# Mutating a minibinder against a MarR family regulator

The target is a MarR family DNA-binding transcriptional regulator from Alphaproteobacteria.

Target sequence: MSDREDSQVRLDAGEAEETLGYKLRLAQILAFRGFEQRLTDCGRAPRYLGLLSVIRAHPGQPQSRIAEAVALSRSSFVTILDQLSAEGLIERRPSDFDRRVNGIWLTPQGEALVARLMEEAQRYEAEMTRGMSDEEIACGLRVLQKLIDNLS

Starting binder: HEMTEEERQEEIRFLQLLLFILLVVMDMIQKEIEEAIAEGASEEEIQALIEEYNNNEKKYNYTARALAEALQ

A model of the two together, with the target as the first chain:
């Protein structure tokens, strides 16, 4: 019987699995892949969620003020607004603050979409932490923050 | 007067969840860019995807600043 039997049949992946770098990369891949699958039924709307959230926070503001806040070019911004309007997510009408320009509002559908995506993210956080105690979650957050601080 | 503590905490939670979603969306777009390059998509198609990525990154930065302000 040879005592060299273990190295060729068993991969060294087990030792790699005991490193923080390996675990961080695998956890990130799995976390993002899983959430991506929950977005499949949302079409293109998640790509505009950042803009929708700014509009939600500043209802009726002039188009130019929203574009300035998110640092978008004028042409890109108009194109995105046309698409969001066609999808029924925003409404453009003359601003009460400046009659020469449009103010931007979310529609009820736009509000519902933002709320739905936030609810999906919250449920997904719960799925990722299933079976963890509050103490385990807090510890994980502390460890990750320390790593971030060391590397910043 | 301006915002209750409950409203502030709700905004903080909203912004935290939004930052997570934006990271996932940027990752999705990055993968689409890589696939478009591998499939030989036109420069115009690739540039449009790059612009989508950049737009979401700007919104991430805006959101991160809003969260920092809300935590203050």
């Amino acid at each position: 019987m040879s005592d060299r039997e273990d190295s060729q049949v068993r991969l060294d992946a087990g030792e790699a699995e005991e490193t923080l770098g390996y675990k961080l990369r695998l956890a990130q891949i799995l976390a993002f892949r899983g959430f991506e699958q929950r977005l499949t039924d949302c079409g293109r709307a998640p790509r505009y969620l950042g803009l929708l959230s700014v509009i939600r926070a500043h209802p009726g503001q002039p188009q130019s003020r929203i574009a300035e806040a998110v640092a978008l070019s004028r042409s890109s911004f108009v194109t995105i607004l046309d698409q969001l309007s066609a999808e029924g997510l925003i409404e453009r009408r003359p601003s009460d603050f400046d009659r020469r320009v449009n103010g931007i509002w979310l529609t009820p559908q736009g509000e519902a979409l933002v709320a739905r995506l936030m609810e999906e993210a919250q449920r997904y956080e719960a799925e990722m932490t299933r079976g963890m105690s509050d103490e385990e979650i807090a510890c994980g957050l502390r460890v990750l923050q320390k790593l971030i601080d060391n590397l910043s | 007067h301006e915002m209750t503590e409950e409203e502030r905490q709700e905004e903080i939670r909203f912004l935290q969840l939004l930052l997570f979603i934006l990271l996932v969306v940027m990752d999705m777009i990055q993968k689409e860019i890589e696939e478009a390059i591998a499939e030989g998509a036109s420069e115009e198609e690739i540039q449009a995807l790059i612009e989508e990525y950049n737009n979401n990154e700007k919104k991430y930065n805006y959101t991160a600043r809003a969260l920092a302000e809300a935590l203050q």

All structures and binding effects described here are predicted by computation, not measured in a laboratory.

## Contacts along the two binder helices

The first mutant changes leucine 18 to lysine, glutamate 32 to methionine and arginine 65 to tyrosine. In the starting binder, Leu18 rests against target Leu49 and Met118, Glu32 forms a salt bridge with target Arg47, and Arg65 has no steady partner. The result is a large predicted loss, with no reliable bound arrangement. Burying a charge and removing a salt bridge could both contribute.

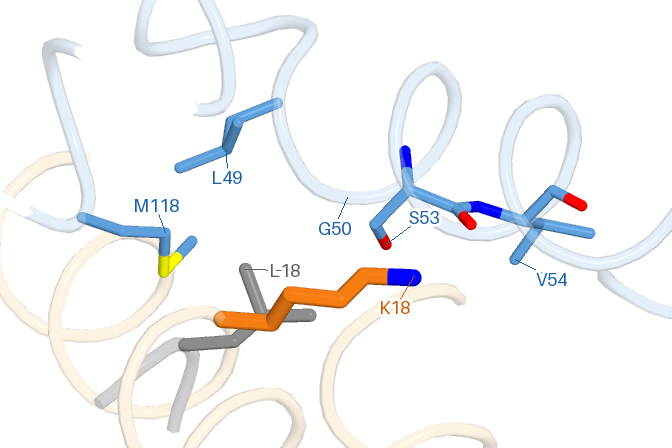
Leucine 18 to lysine, overlaid on the earlier pose near target Leu49 and Met118, with the old side chain gray, the new one orange and target residues blue. Throughout, dashed lines are the polar contacts of just the one model drawn; the text goes by what most predictions agree on, which may be fewer bonds.

The starting binder remains the parent, the best design so far, for methionine 28 to lysine and lysine 58 to isoleucine. Met28 touches target Glu36, while Lys58 touches target Ala71 and hydrogen-bonds to its backbone. Predicted binding is essentially unchanged, so neither mutation is kept. Both replacements retain their packing partners, and the lost hydrogen bond appears dispensable.

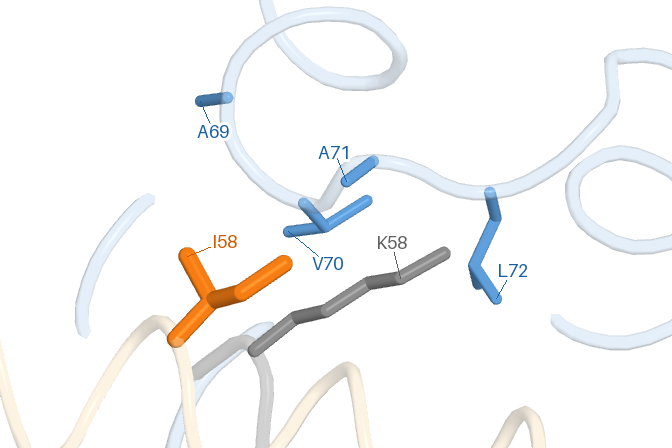
Lysine 58 to isoleucine, beside target Ala71 and Leu72.

Next come histidine 1 to serine, in a loop with no steady target contact, and leucine 17 to asparagine, where helix 1 meets target Ala121 and Gln122. A predicted gain makes this the new parent. Asn17 still touches Ala121 and hydrogen-bonds to the backbone of target Met118. That bond might help, but the two mutations arrive together, so neither can take the credit.

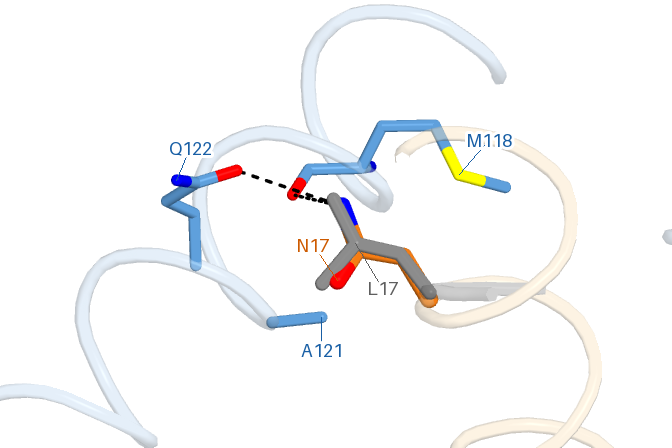
Leucine 17 to asparagine, with target Met118, Ala121 and Gln122.

On helix 2, lysine 59 to phenylalanine replaces a side chain lying against target Gly50 and Leu51. This brings a predicted gain and is carried forward. Phe59 keeps those contacts and reaches target Val70 and Leu72, while binder Tyr62 also picks up Val70. This nonpolar patch probably suits a hydrophobic residue better than a charged one.

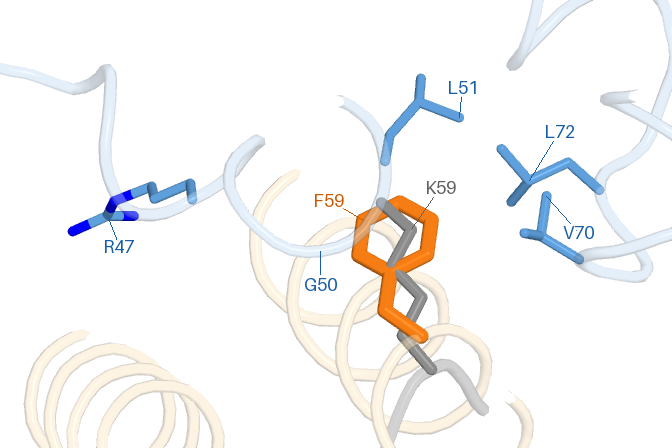
Lysine 59 to phenylalanine, among target Gly50, Leu51, Val70 and Leu72.

Asparagine 17 to leucine restores the original residue at a position that, in the current parent, simply touches target Ala121. The prediction hardly moves, and Asn17 stays. Leucine contacts target Met118, Ala121 and Gln122. Either side chain seems to serve, which casts doubt on the hydrogen bond as the source of the earlier gain.

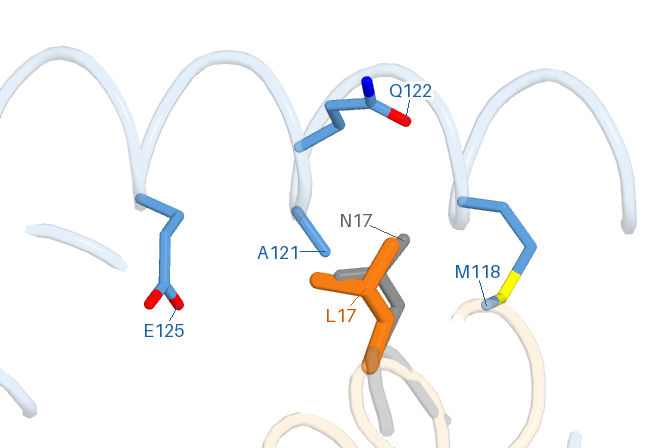
Asparagine 17 to leucine, near target Met118, Ala121 and Gln122.

## Around target Glu36 and Arg47

This mutant combines aspartate 27 to asparagine, isoleucine 29 to valine and lysine 31 to glutamate. Asp27 touches target Phe32 near the like charge of target Glu36, Ile29 touches target Arg47, and Lys31 pairs with Glu36. With neither a predicted gain nor a loss, the parent stands. Val29 keeps its contact and Asn27 hydrogen-bonds to Glu36, but Glu31 now faces that same negative charge. The effects may cancel, or each may be small.

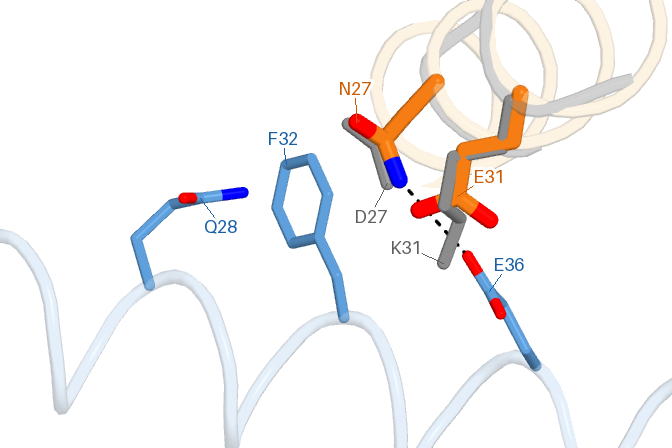
Aspartate 27 to asparagine and lysine 31 to glutamate, by target Phe32 and Glu36.

Glutamate 52 to threonine alters a residue that forms salt bridges with target Arg44 and Arg47. Predicted binding holds level, and the mutation is not adopted. Thr52 merely leans on Arg47. The bridges may be worth little because water competes for charged groups.

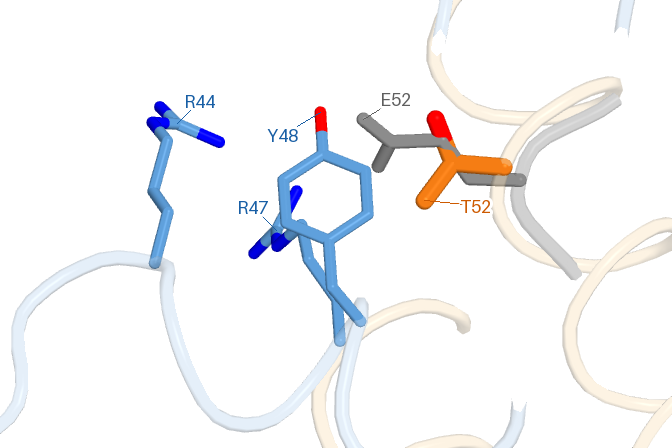
Glutamate 52 to threonine, near target Arg44 and Arg47.

Aspartate 27 to serine revisits the acidic residue beside target Phe32 and Glu36. No clear change is predicted, so Asp27 remains. Serine keeps the Phe32 contact and hydrogen-bonds to Glu36, suggesting that the repulsion it removes costs little.

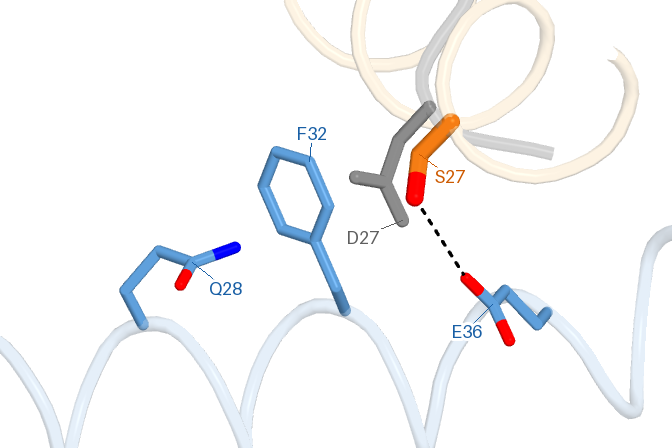
Aspartate 27 to serine, with target Phe32 and Glu36.

## The surfaces near target Leu49 and Leu72

The next mutations are leucine 18 to valine, asparagine 56 to glutamine and alanine 66 to lysine. Leu18 contacts target Leu49 and Met118, Asn56 hydrogen-bonds to the backbone of target Arg47, and Ala66 has no steady contact. Together they give a predicted gain, and all enter the parent. The mutated positions keep the same contacts, but binder Asn17, Leu22 and Val24 now touch target Met118, Gly50 and Glu36, respectively. The smaller valine may let helix 1 settle differently, though its effect is not isolated.

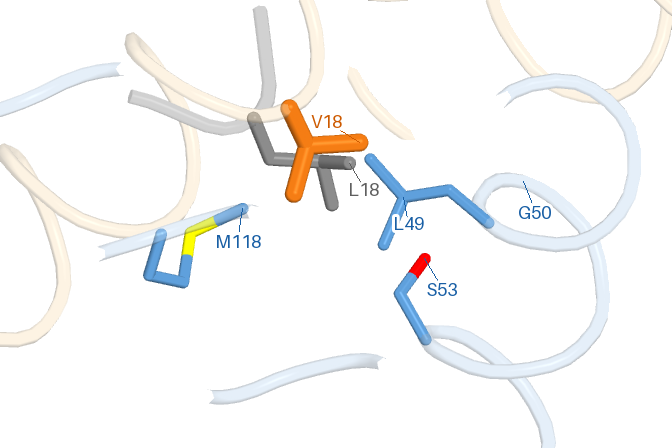
Leucine 18 to valine, beside target Leu49 and Met118.

Asparagine 55 to methionine changes the residue facing target Leu72 and Ile80. The mutant is predicted to match the parent and is set aside. Met55 touches the same pair, while binder Glu51 loses its hydrogen bond to target Ser76. Extra hydrophobicity here brings no evident net benefit.

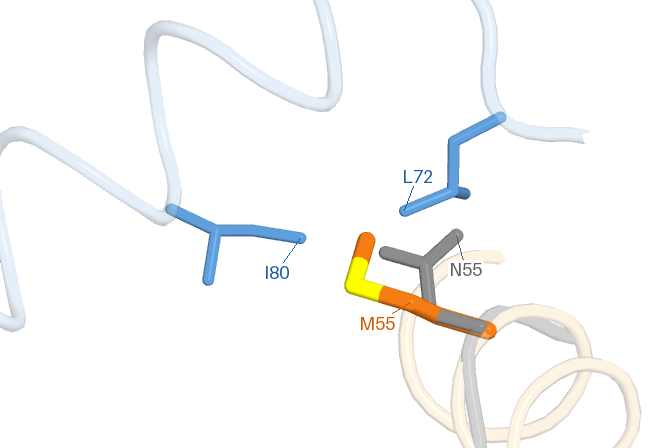
Asparagine 55 to methionine, facing target Leu72 and Ile80.

Phenylalanine 59 to isoleucine replaces the ring that spans target Gly50, Leu51, Val70 and Leu72. Little changes in predicted binding, and Phe59 is retained. Isoleucine reaches only Gly50 and Leu51, as lysine did. The earlier gain therefore probably owes more to replacing a charge with a nonpolar group than to the ring's reach.

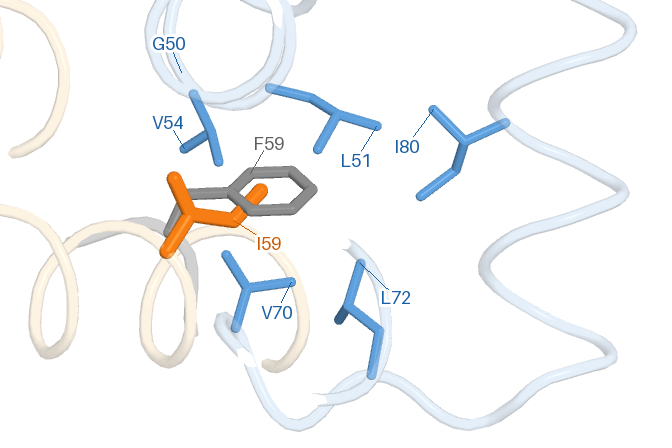
Phenylalanine 59 to isoleucine, with target Gly50, Leu51, Val70 and Leu72.

Lysine 31 to glutamate returns alongside asparagine 55 to alanine. Lys31 pairs with target Glu36, and Asn55 lies against target Leu72 and Ile80. The predicted outcome is neutral, leaving the parent in place. Glu31 sits near a like charge and Ala55 only grazes its neighbors, so neither original interaction seems essential.

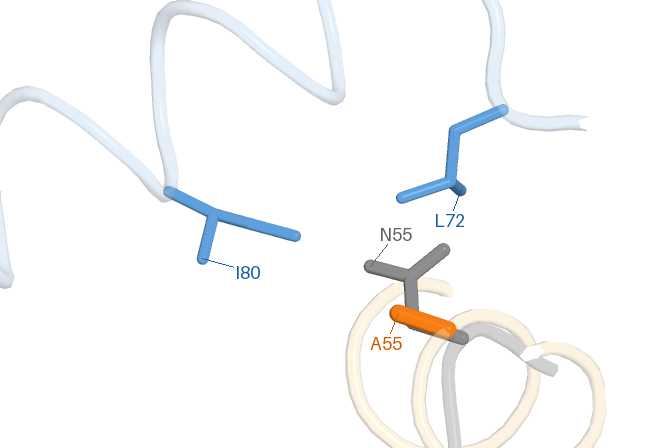
Asparagine 55 to alanine, near target Leu72 and Ile80.

Valine 18 to leucine, against target Leu49 and Met118, is paired with methionine 28 to lysine, against target Glu36. A predicted loss follows, and both are dropped. Leu18 keeps the same partners, but binder Asn17 and Leu22 lose the contacts that arrived with valine. Lys28 still touches Glu36 yet lies near positively charged target Arg47. Its tolerance in an earlier mutant points toward position 18, although repulsion could contribute here.

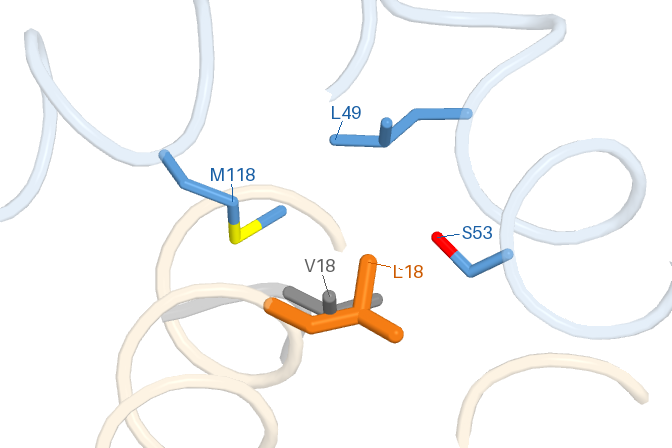
Valine 18 to leucine, beside target Leu49 and Met118.

Another mutant carries leucine 22 to tyrosine, valine 24 to arginine and asparagine 55 to tyrosine. On the target, Leu22 touches Gly50, Val24 nestles among Phe32, Phe35, Glu36 and Leu39, and Asn55 meets Leu72 and Ile80. The predicted loss is large, and the mutant is discarded. No dependable complex emerges, so explanations are tentative: arginine puts a long, charged chain into a mostly nonpolar site, and either tyrosine could crowd the interface.

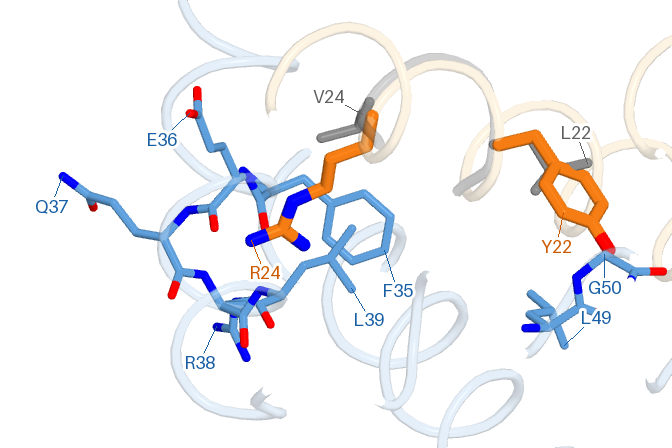
Valine 24 to arginine and leucine 22 to tyrosine, overlaid on the earlier pose near target Phe35, Leu39 and Gly50.

Glutamate 51 to lysine changes the hydrogen-bond partner of target Ser76, while phenylalanine 59 to leucine changes the residue covering target Gly50, Leu51, Val70 and Leu72. Predicted binding stays about even, and the parent is kept. Lys51 also bonds to Ser76, and Leu59 holds all but Leu72. Again, an aliphatic residue appears adequate at 59.

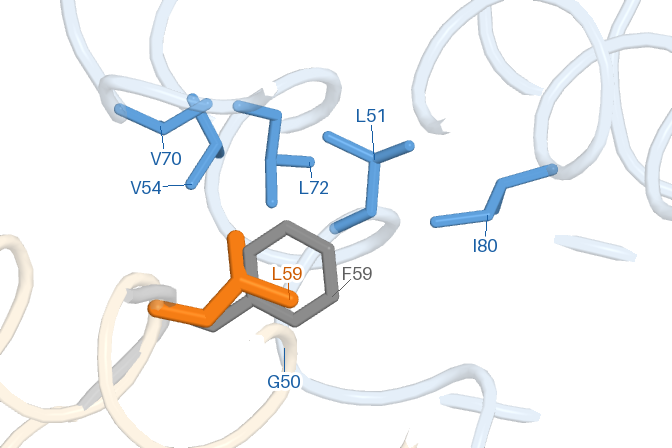
Phenylalanine 59 to leucine, among target Gly50, Leu51, Val70 and Leu72.

Valine 18 to tyrosine comes with glutamate 52 to aspartate. Val18 contacts target Leu49 and Met118, and Glu52 bridges target Arg44 and Arg47. This pair is rejected after a large predicted loss. Asp52 preserves both bridges, and Tyr18 even adds hydrogen bonds to the backbone of target Leu49 and Gly50. However, binder Asn17, Leu22 and Val24 each lose a contact, as in the Leu18 revertant, suggesting that bulk at 18 disturbs how helix 1 sits.

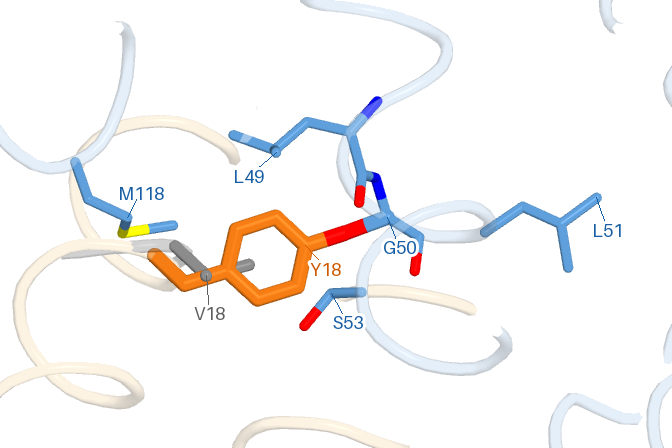
Valine 18 to tyrosine, with target Leu49, Gly50, Ser53 and Met118.

## Binder Phe14 and the face of helix 2

Phenylalanine 14 to valine is also combined with glutamate 52 to aspartate, at the position bridging the target arginines. Phe14 covers target Ser53, Arg56, Val114 and Met118. The prediction is a loss, so the parent stays. Val14 only brushes Arg56 and Met118, and Asp52 bridges Arg47 alone. Since an earlier parent tolerated threonine at 52, the missing ring is the likelier cause.

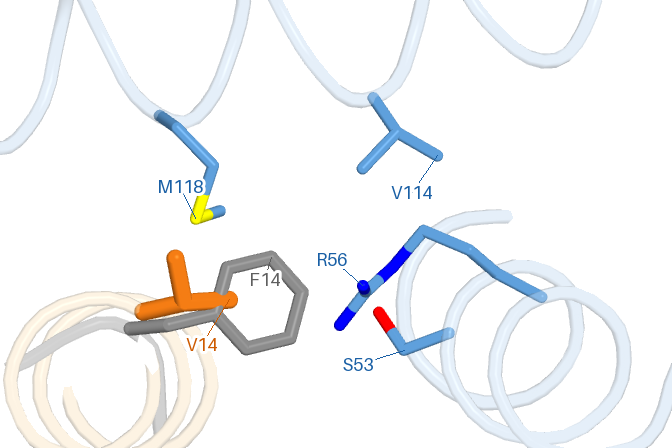
Phenylalanine 14 to valine, near target Ser53, Arg56, Val114 and Met118.

Phenylalanine 14 to valine next joins asparagine 55 to phenylalanine and phenylalanine 59 to tyrosine, both at residues touching target Leu72. A large predicted loss rules this mutant out. Val14 scarcely reaches target Met118, Phe55 takes over the patch that Phe59 occupied, and Tyr59 shifts to target Gly50 and Val54. Competition between the rings may compound the lost packing at 14.

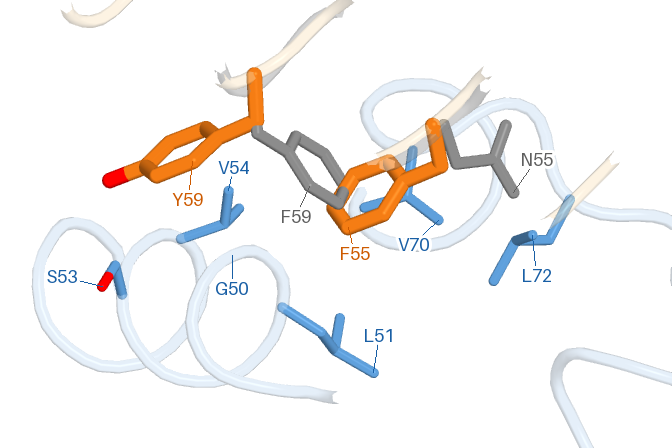
Phenylalanine 59 to tyrosine and asparagine 55 to phenylalanine, with the old binder overlaid on the new pose near target Gly50, Val54 and Leu72.

Glutamate 32 to leucine, asparagine 55 to aspartate and glutamine 56 to methionine are tested together. Glu32 and Gln56 hold target Arg47 by its side chain and backbone, respectively, while Asn55 touches target Leu72 and Ile80. They produce a predicted loss and are not kept. Leu32 hardly reaches Arg47, Met56 touches it without a hydrogen bond, and Asp55 keeps only Leu72. Lost polar contacts or a charge beside leucine could be responsible.

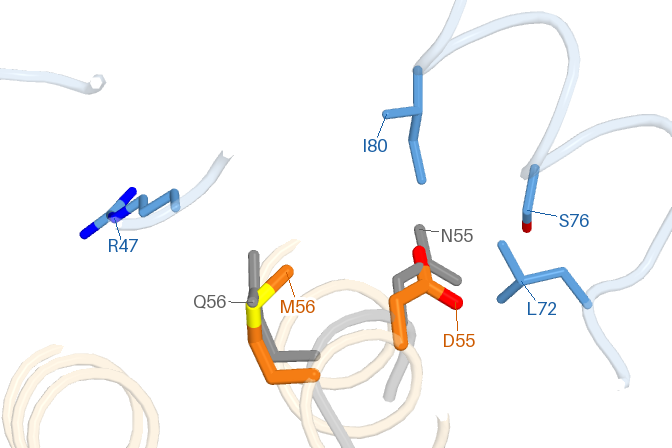
Asparagine 55 to aspartate and glutamine 56 to methionine, with target Arg47, Leu72 and Ile80.

## What this target favors

The best design carries Ser1, Asn17, Val18, Gln56, Phe59 and Lys66. It shows a large predicted gain over the start and a confidently modelled interface.

Final binder: SEMTEEERQEEIRFLQNVLFILLVVMDMIQKEIEEAIAEGASEEEIQALIEEYNNQEKFYNYTARKLAEALQ

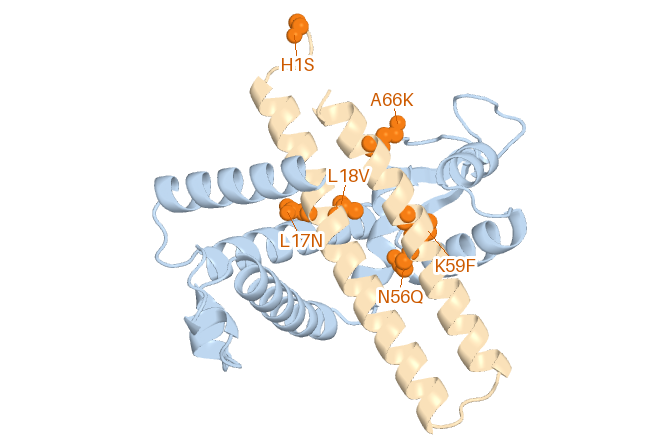
The final complex, with the target pale blue, the binder pale orange and side chains that differ from the start as orange spheres.

On binder helix 1, the predictions favor a large hydrophobic residue at 14 and a small one at 18, both meeting target Met118. Binder Phe20, Ile21 and Val24 form a nonpolar face around target Phe35, though Phe20 and Ile21 were never varied. On helix 2, position 59 prefers a hydrophobic side chain against target Gly50 and Leu51, with phenylalanine, isoleucine and leucine all serving.

Binder Glu32 and Gln56 seem worth keeping as polar partners for target Arg47, although neither was tested alone. Positions 17, 27, 31, 51 and 52 are more forgiving, and 55 accepts asparagine, alanine or methionine.

The predictions argue against bulk at 18, charge at 18, 24 or 59, shrinking 14 and adding a ring at 55, with much of that evidence coming from combined mutations. Overall, they favor well-fitted nonpolar packing over extra hydrogen bonds.